The target, an acyl-CoA thioesterase from Acidobacteriota: MFVNRKRILIEFGDCDPADIVFFANYFRWFDDCTTALFLAAGLPVRNLFKSYGVMGIPIVDARARFITPSTHGDELEVESRITELRKSSFVITHRFFRKGELTLEGQETRVWAAAHPTESNRMKAVPLPREVIEKLSQNAKPAGRKASRRGARSHH

The starting design, a 63-residue minibinder: RELSERELAALNRWIFRVAEAEVQLRNGTMHVSFSRDGDDSRLVLEPRDGRWRLLRRARRRRR

The two are predicted to dock like this:
Amino acid sequence: MFVNRKRILIEFGDCDPADIVFFANYFRWFDDCTTALFLAAGLPVRNLFKSYGVMGIPIVDARARFITPSTHGDELEVESRITELRKSSFVITHRFFRKGELTLEGQETRVWAAAHPTESNRMKAVPLPREVIEKLSQNAKPAGRKASRRGARSHH
Amino acid sequence: RELSERELAALNRWIFRVAEAEVQLRNGTMHVSFSRDGDDSRLVLEPRDGRWRLLRRARRRRR
């Protein structure tokens, strides 16, 4: 599965009064990075309802290991990848780097969710369509071609 | 109940200094787990209207 990279410039509003990024903002950035990963995979999150009839990809669990603080003016490079695909859920891992040093490791579990058939205002996890699995499983970057054996190995 | 801005800043600094701090989001609440030299603590925080409310505090004891 491919790695998506996104840069984040830390702003004053991201920090607490001691000029350290407030820890909860990293979870908002997970969402931004996952949205960017889906876009790069050809699955714009804003189009999922029209394309697949799902309401979204809600988080059911998220975790972060906080290694070193960042401050306003820092630029973070975030590497995001899907580390697990299940029937109706998937796991995304985010690694935040400042000048090449790891500052935070994050992980979130999300579900492919449709409107619940009988309970209003609820969602139900439903199986990922094969096309979506194929798009999320496409070959990793760099987009170099595989030079060795060709086989009928699908990039699905 | 509500955490003051100073209390949130102190918590934020502590999370980054422990290296083993873990934050888990569960059922719309945020569970902050962190340890320091063998002491484990757990805070359950609720984000609401741009503020943070401490719902409970628990300590994991193993001594």
């Amino acid at each position: 599965m491919f790695v998506n990279r996104k840069r984040i410039l830390i702003e004053f509003g991201d920090c607490d009064p001691a000029d350290i990024v407030f820890f909860a903002n990293y979870f908002r950035w997970f969402d931004d990075c996952t949205t960017a990963l889906f876009l790069a995979a050809g699955l714009p999150v804003r189009n999922l309802f029209k394309s697949y009839g799902v309401m979204g990809i809600p988080i059911v669990d998220a975790r972060a290991r906080f290694i070193t603080p960042s401050t306003h003016g820092d630029e973070l490079e975030v590497e995001s990848r899907i580390t697990e695909l299940r029937k109706s859920s998937f796991v995304i891992t985010h690694r935040f780097f400042r000048k090449g040093e790891l500052t935070l490791e994050g992980q979130e579990t999300r579900v492919w969710a449709a409107a619940h058939p009988t309970e209003s205002n609820r969602m139900k996890a439903v199986p990922l369509p094969r096309e979506v699995i194929e798009k999320l499983s496409q070959n990793a970057k760099p987009a170099g071609r595989k030079a060795s054996r060709r086989g009928a190995r699908s990039h699905h | 109940r509500e955490l003051s801005e100073r209390e949130l800043a102190a918590l934020n600094r502590w999370i980054f200094r422990v290296a083993e701090a873990e934050v888990q989001l569960r059922n719309g609440t945020m569970h902050v787990s962190f340890s320091r030299d063998g002491d484990d603590s757990r805070l359950v925080l609720e984000p609401r209207d741009g503020r943070w409310r401490l719902l409970r505090r628990a300590r994991r004891r193993r001594r």

The site on the target has three parts: a helical patch (F23, A24, Y26, F27), a strand running from V60 to F66, and loops carrying D16, P17, I20, V21, F22, T68 and P69. The binder lays its first helix across the loops and pairs its first strand with the target's strand through backbone hydrogen bonds.

All structures and binding outcomes here are computed, not measured. Each round makes one or more substitutions in the parent, meaning the best design so far, and is compared with it.

True or false: the A19G+E22Y variant is predicted to bind less tightly than the parent. False; the two are roughly equal. On the binder's first strand, E22 only grazes target R63 and A64, whereas tyrosine rests against R63 and hydrogen-bonds to it. Binder position 19, in a loop, stays at the fringe of the site. The added contact brings no net gain, and neither substitution is kept.

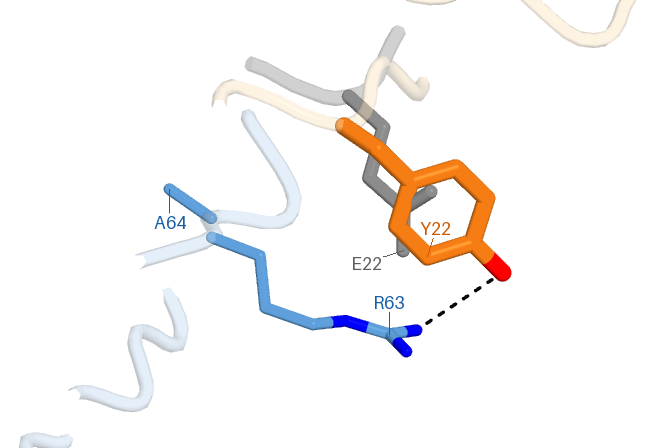
E22Y beside target R63 and A64, with the old side chain in gray, the new one in orange and target residues in blue. In every panel, a dashed line is a polar contact in that particular model; a bond that most other predictions lack is treated as absent in the text.

Should W14D+M30Y be considered a downgrade from the parent? No, it is predicted to be a large upgrade. M30, on the binder's second strand, touches only target F23, while tyrosine reaches F23, A24 and F27. A broad ring suits this aromatic patch, and it is the likelier source of the gain, since binder position 14 has no lasting target contact before or after. Neither substitution is tested alone, however, and both are carried forward.

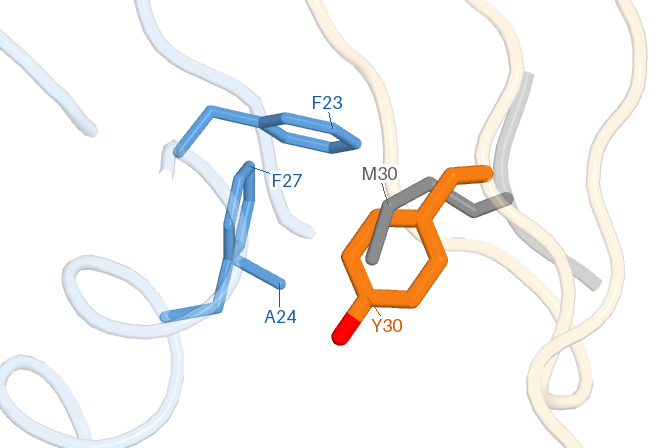
M30Y with target F23, A24 and F27.

Does A21R+V23L+Q24M+R26F compromise binding? Yes, severely, according to the prediction. Binder L23 keeps valine's contacts with target F23, F27 and F66, but M24 loses glutamine's hydrogen bond to target D61, and F26 only skims the target. Binder R21 gains a hydrogen bond to the backbone of target F66, and binder E22 a salt bridge to target R63. These contacts do not explain so large a drop, and the parent stays.

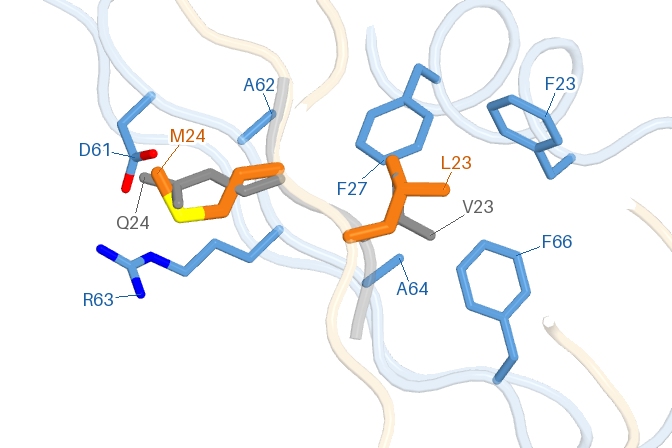
V23L and Q24M with target F23, F27, D61 to A64, and F66.

Should we expect L25V to leave binding intact, or change it? The model has it changing for the worse. Both residues, on the binder's first strand, lie against target F27 and make a backbone hydrogen bond with target A62. With the same partners on both sides, a plausible reading is that the shorter valine fills the space beside F27 less well. Leucine stays.

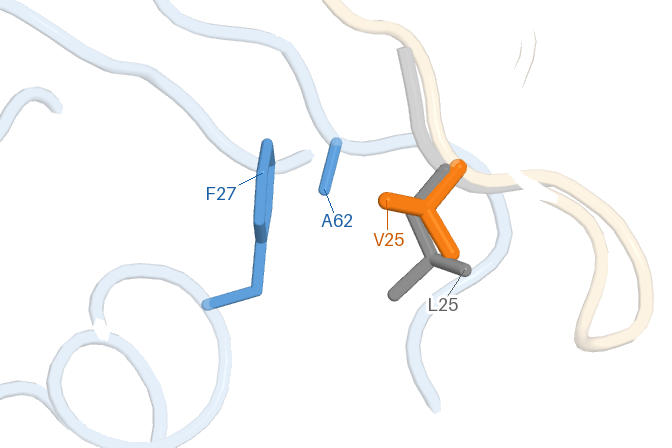
L25V with target F27 and A62.

Briefly, what does V23Y+L25M do to predicted binding? It impairs it badly. In the parent, these two binder residues hold the strand pairing at target A64 and A62, and V23 nestles among target F23, F27 and F66. The variant cannot be placed on the target with confidence, so its contacts are unknown. Tyrosine may be too bulky for that space, though methionine could share the blame. Both are dropped.

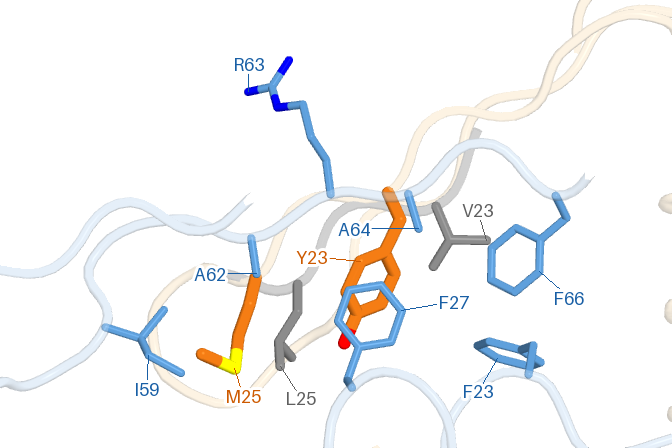
V23Y and L25M, laid onto the earlier design's pose, near target F23, F27, A62, A64 and F66.

Would Q24W make the binder hold the target any differently? No, predicted binding is essentially the same. Tryptophan gives up the hydrogen bond to target D61 but still leans on target R63. That bond appears dispensable, at least when a large ring can lie along the arginine. The parent keeps glutamine.

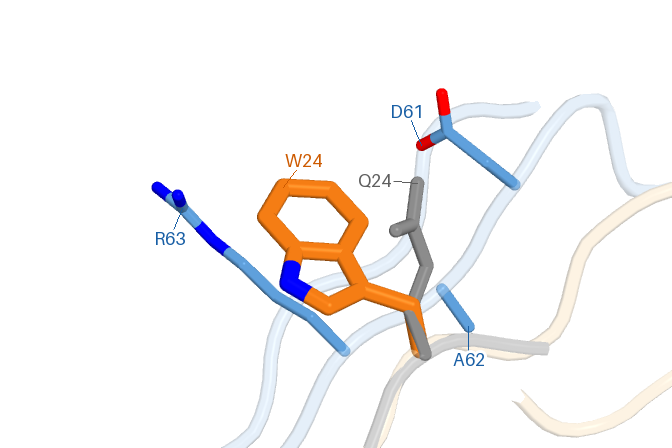
Q24W with target D61, A62 and R63.

True or false: V23A+W52D is expected to bind less tightly than the parent. True, far less tightly. W52, on the binder's fourth strand, covers target F22, F23 and A24, and binder V23 meets three target phenylalanines. The variant yields no reliable bound structure. Shrinking one hydrophobic residue and replacing another with a charge probably strips cover from the aromatic patch, though the two effects cannot be separated. The variant is set aside.

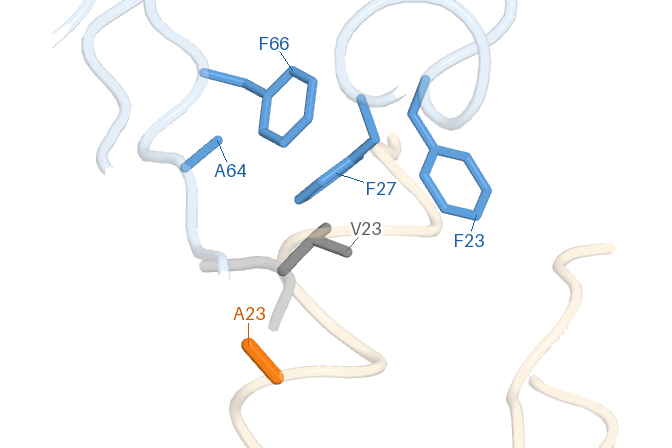
V23A, laid onto the earlier design's pose, with target F23, F27, A64 and F66.

Is A19P a downgrade from the parent? No, the prediction is an upgrade. Neither alanine nor proline makes steady contact with the target, so contacts do not explain it. Proline restricts the backbone and may steady the loop between the binder's helix and first strand. A19P joins the parent.

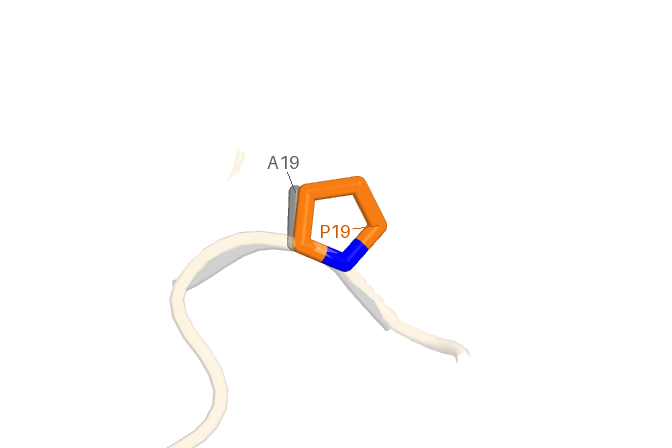
A19P, with no target residue close enough to be drawn.

Does N12S compromise predicted binding? Yes, heavily. From the binder's helix, N12 hydrogen-bonds to target D16 and to the backbone of target V21 and F23. Serine keeps the bond to F23 and the contact with target F22, but loses the other two bonds. Asparagine's amide can donate and accept hydrogen bonds at once, and the shorter hydroxyl apparently cannot span the same partners. N12 is retained.

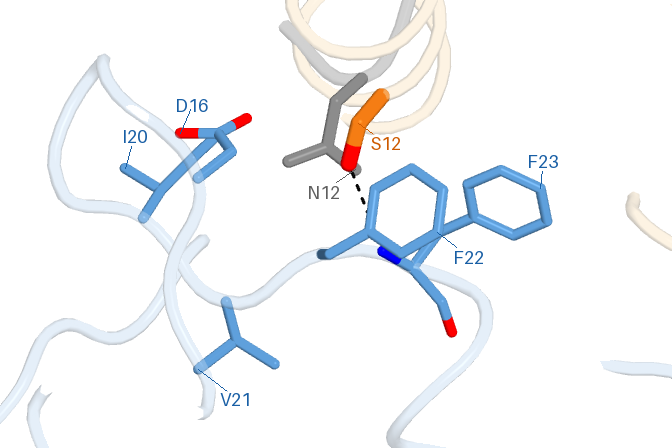
N12S with target D16, I20, V21, F22 and F23.

Should we expect I15W+F16R+E22S+R26N to leave binding intact? No, it is predicted to become much worse. Binder F16 touches target I20, Y26, F66, T68 and P69, of which arginine keeps only I20. Binder W15 still meets target F23 and F66, but S22 forfeits the salt bridge to target R63, and N26 makes no lasting contact.

The whole binder also shifts. Its helix gains contacts at target D16 and P17, while its V23 loses target F23 and F66 and the backbone bond to A64. That disrupted pairing may account for the drop, but no single substitution can be blamed, and none is kept.

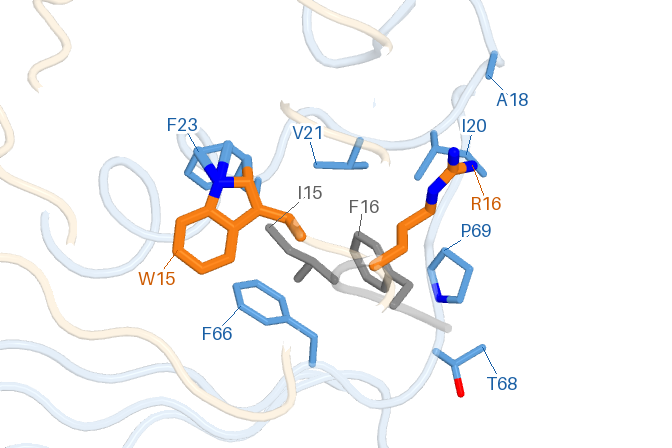
F16R and I15W near target I20, V21, F23, F66, T68 and P69.

In short, how does A9Q+F16N+R17F+E20G affect predicted binding? It improves it. Binder N16 gives up target Y26 and T68, keeps I20, F66 and P69, and adds a hydrogen bond to the V21 backbone. Next door, binder F17 settles on target I20 and P69, where arginine had no steady contact. Binder Q9 now rests on target P17, and G20 brushes target F66.

Elsewhere, binder A21 gains a backbone bond with target F66, extending the strand pairing, while binder R13 and E22 pick up target I20 and R65, respectively. A polar group for exposed backbone and a ring for nonpolar side chains seem a good match to these loops, but the credit belongs to the set. All four enter the parent.

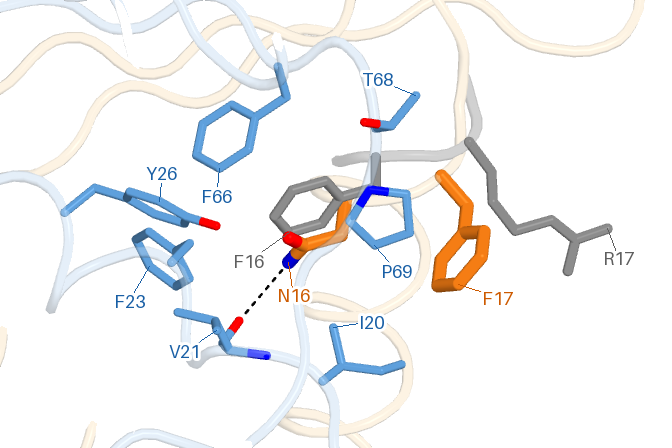
F16N and R17F near target I20, V21, Y26, F66, T68 and P69.

Would E5Y+I15V+F17M+A21P bind any differently from the parent? Yes, far more weakly in the model. Binder M17 loses the ring's hold on target I20 and P69, and the contacts of binder R13 with target I20 and binder E22 with target R65 also disappear. Binder Y5 gains target P17, V15 keeps target F23 and F66, and P21 preserves the backbone bond to F66. Uncovering I20 is a plausible cause, though not an isolated one. The parent stands.

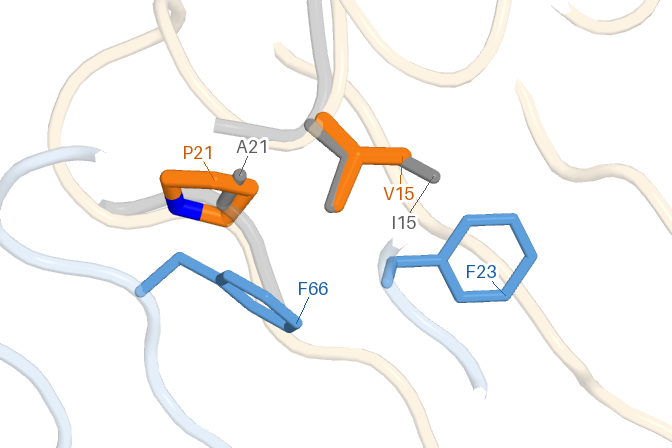
A21P and I15V with target F23 and F66.

True or false: T29R weakens predicted binding. False; it is about equal. This position on the binder's second strand has no steady target contact with either residue, which may be why a long, charged side chain is tolerated. Threonine stays.

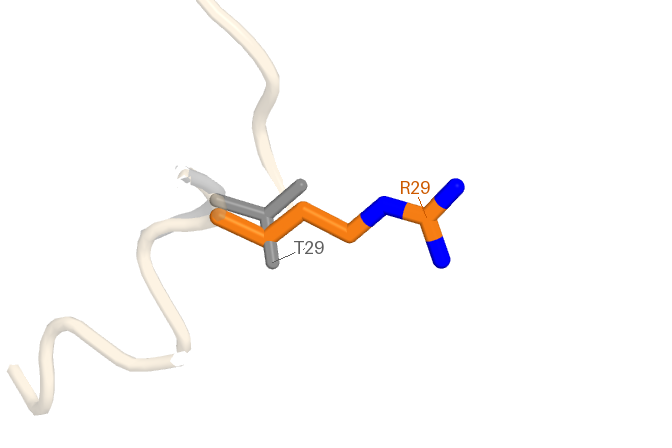
T29R, with no target residue near enough to show.

Should L8F+I15Q+A21S+E22H count as a downgrade? Yes, the model makes it a steep one, and finds no trustworthy placement on the target. In the parent, binder L8 sits on target F22, I15 on target F23 and F66, A21 pairs with target F66, and E22 lies along target R65. Putting a polar glutamine against two phenylalanines is one suspect among the four changes. None is carried forward.

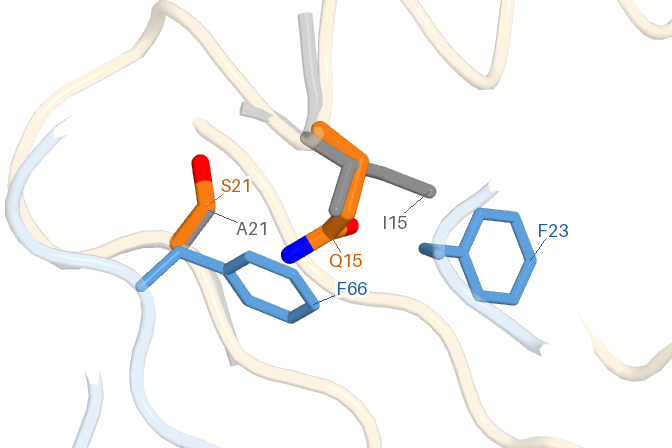
I15Q and A21S with target F23 and F66.

Does R13A compromise binding? No, it is predicted to match the parent. The binder's helix loses most of its contact with target I20 at this position, while binder R26 gains a salt bridge to target D61. Either the arginine contributes little or the two changes offset each other. R13 remains.

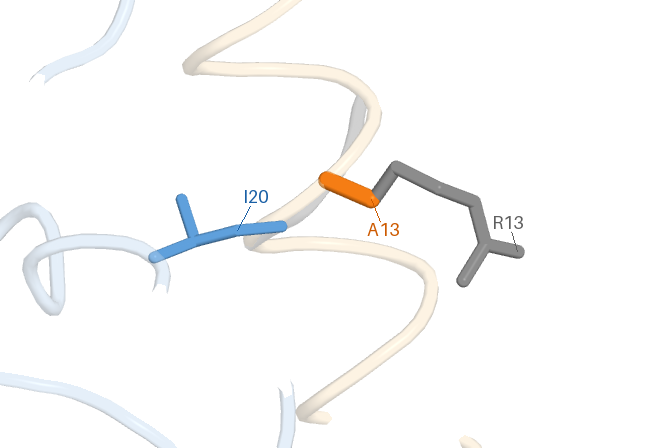
R13A with target I20.

Should we expect A21S to leave binding intact, or change it? The prediction leaves it intact. This binder loop residue bonds to target F66 through its backbone, which serine does as well as alanine. A21S by itself is therefore unlikely to explain the drop seen with L8F+I15Q+A21S+E22H. The parent is unchanged.

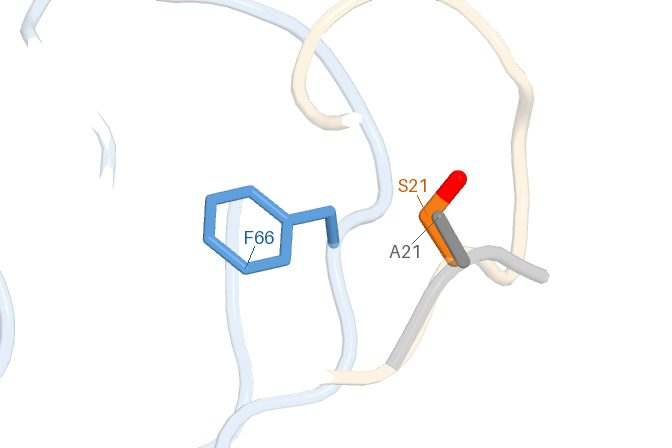
A21S with target F66.

Briefly, what does E22Q+Q24M+Y30F+L45R do to predicted binding? It impairs it greatly. Binder Q22 still meets target R65, and F30 still covers target F23, A24 and F27. Binder M24 loses the hydrogen bond to target D61, although Q24W did so without cost. On the binder's third strand, R45 gives up leucine's faint contact with target F23. The contacts leave the size of the drop unexplained; the new charge might disturb the binder's own packing. The variant is not kept.

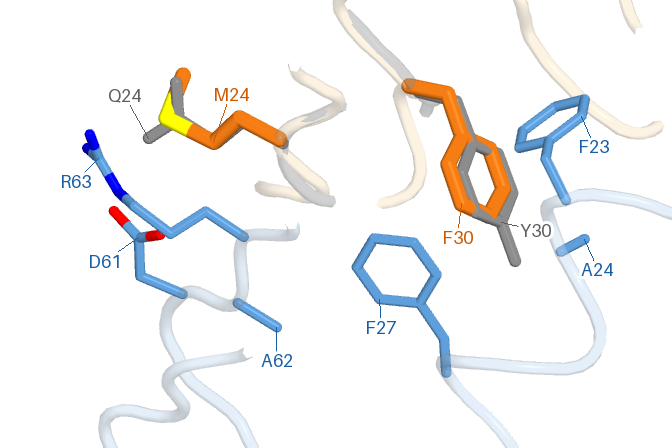
Y30F and Q24M with target F23, A24, F27, D61, A62 and R63.

The best design overall carries A9Q+W14D+F16N+R17F+A19P+E20G+M30Y. It has a confidently modelled interface and is predicted to bind far better than the start.

Its sequence: RELSERELQALNRDINFVPGAEVQLRNGTYHVSFSRDGDDSRLVLEPRDGRWRLLRRARRRRR

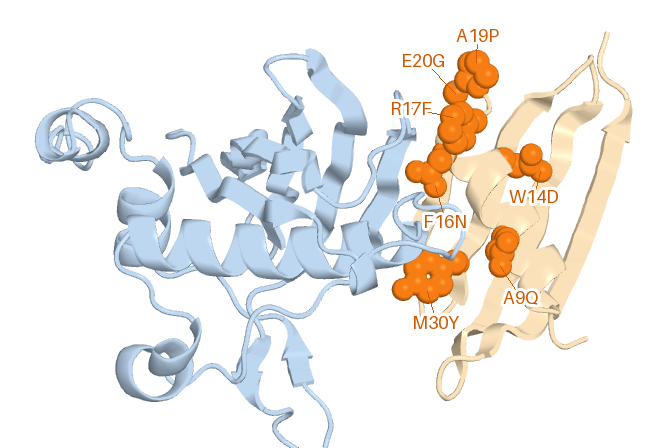
The whole final complex, with the target in pale blue, the binder in pale orange and side chains that differ from the start as orange spheres.

For this target, the predictions favor close hydrophobic cover over its F22, F23, F27 and F66. The binder supplies this with aliphatic residues (L8, I15, V23, L25) and broad rings (Y30, W52). At the target's loops, they favor the binder's N12 amide for hydrogen bonds and, as part of a set, N16 beside an aromatic F17. They also favor keeping the backbone pairing from binder positions 21, 23 and 25 to target F66, A64 and A62, with proline at binder position 19 just before it. Binder positions 13, 21, 24 and 29 each tolerate a substitution without gain.

The clearest things to avoid are shortening binder N12 to serine or L25 to valine. On weaker evidence from combined substitutions, the predictions also disfavor resizing binder V23, removing the ring at binder position 17, and putting polar or charged side chains at binder positions 15 and 52, which face the target's phenylalanines.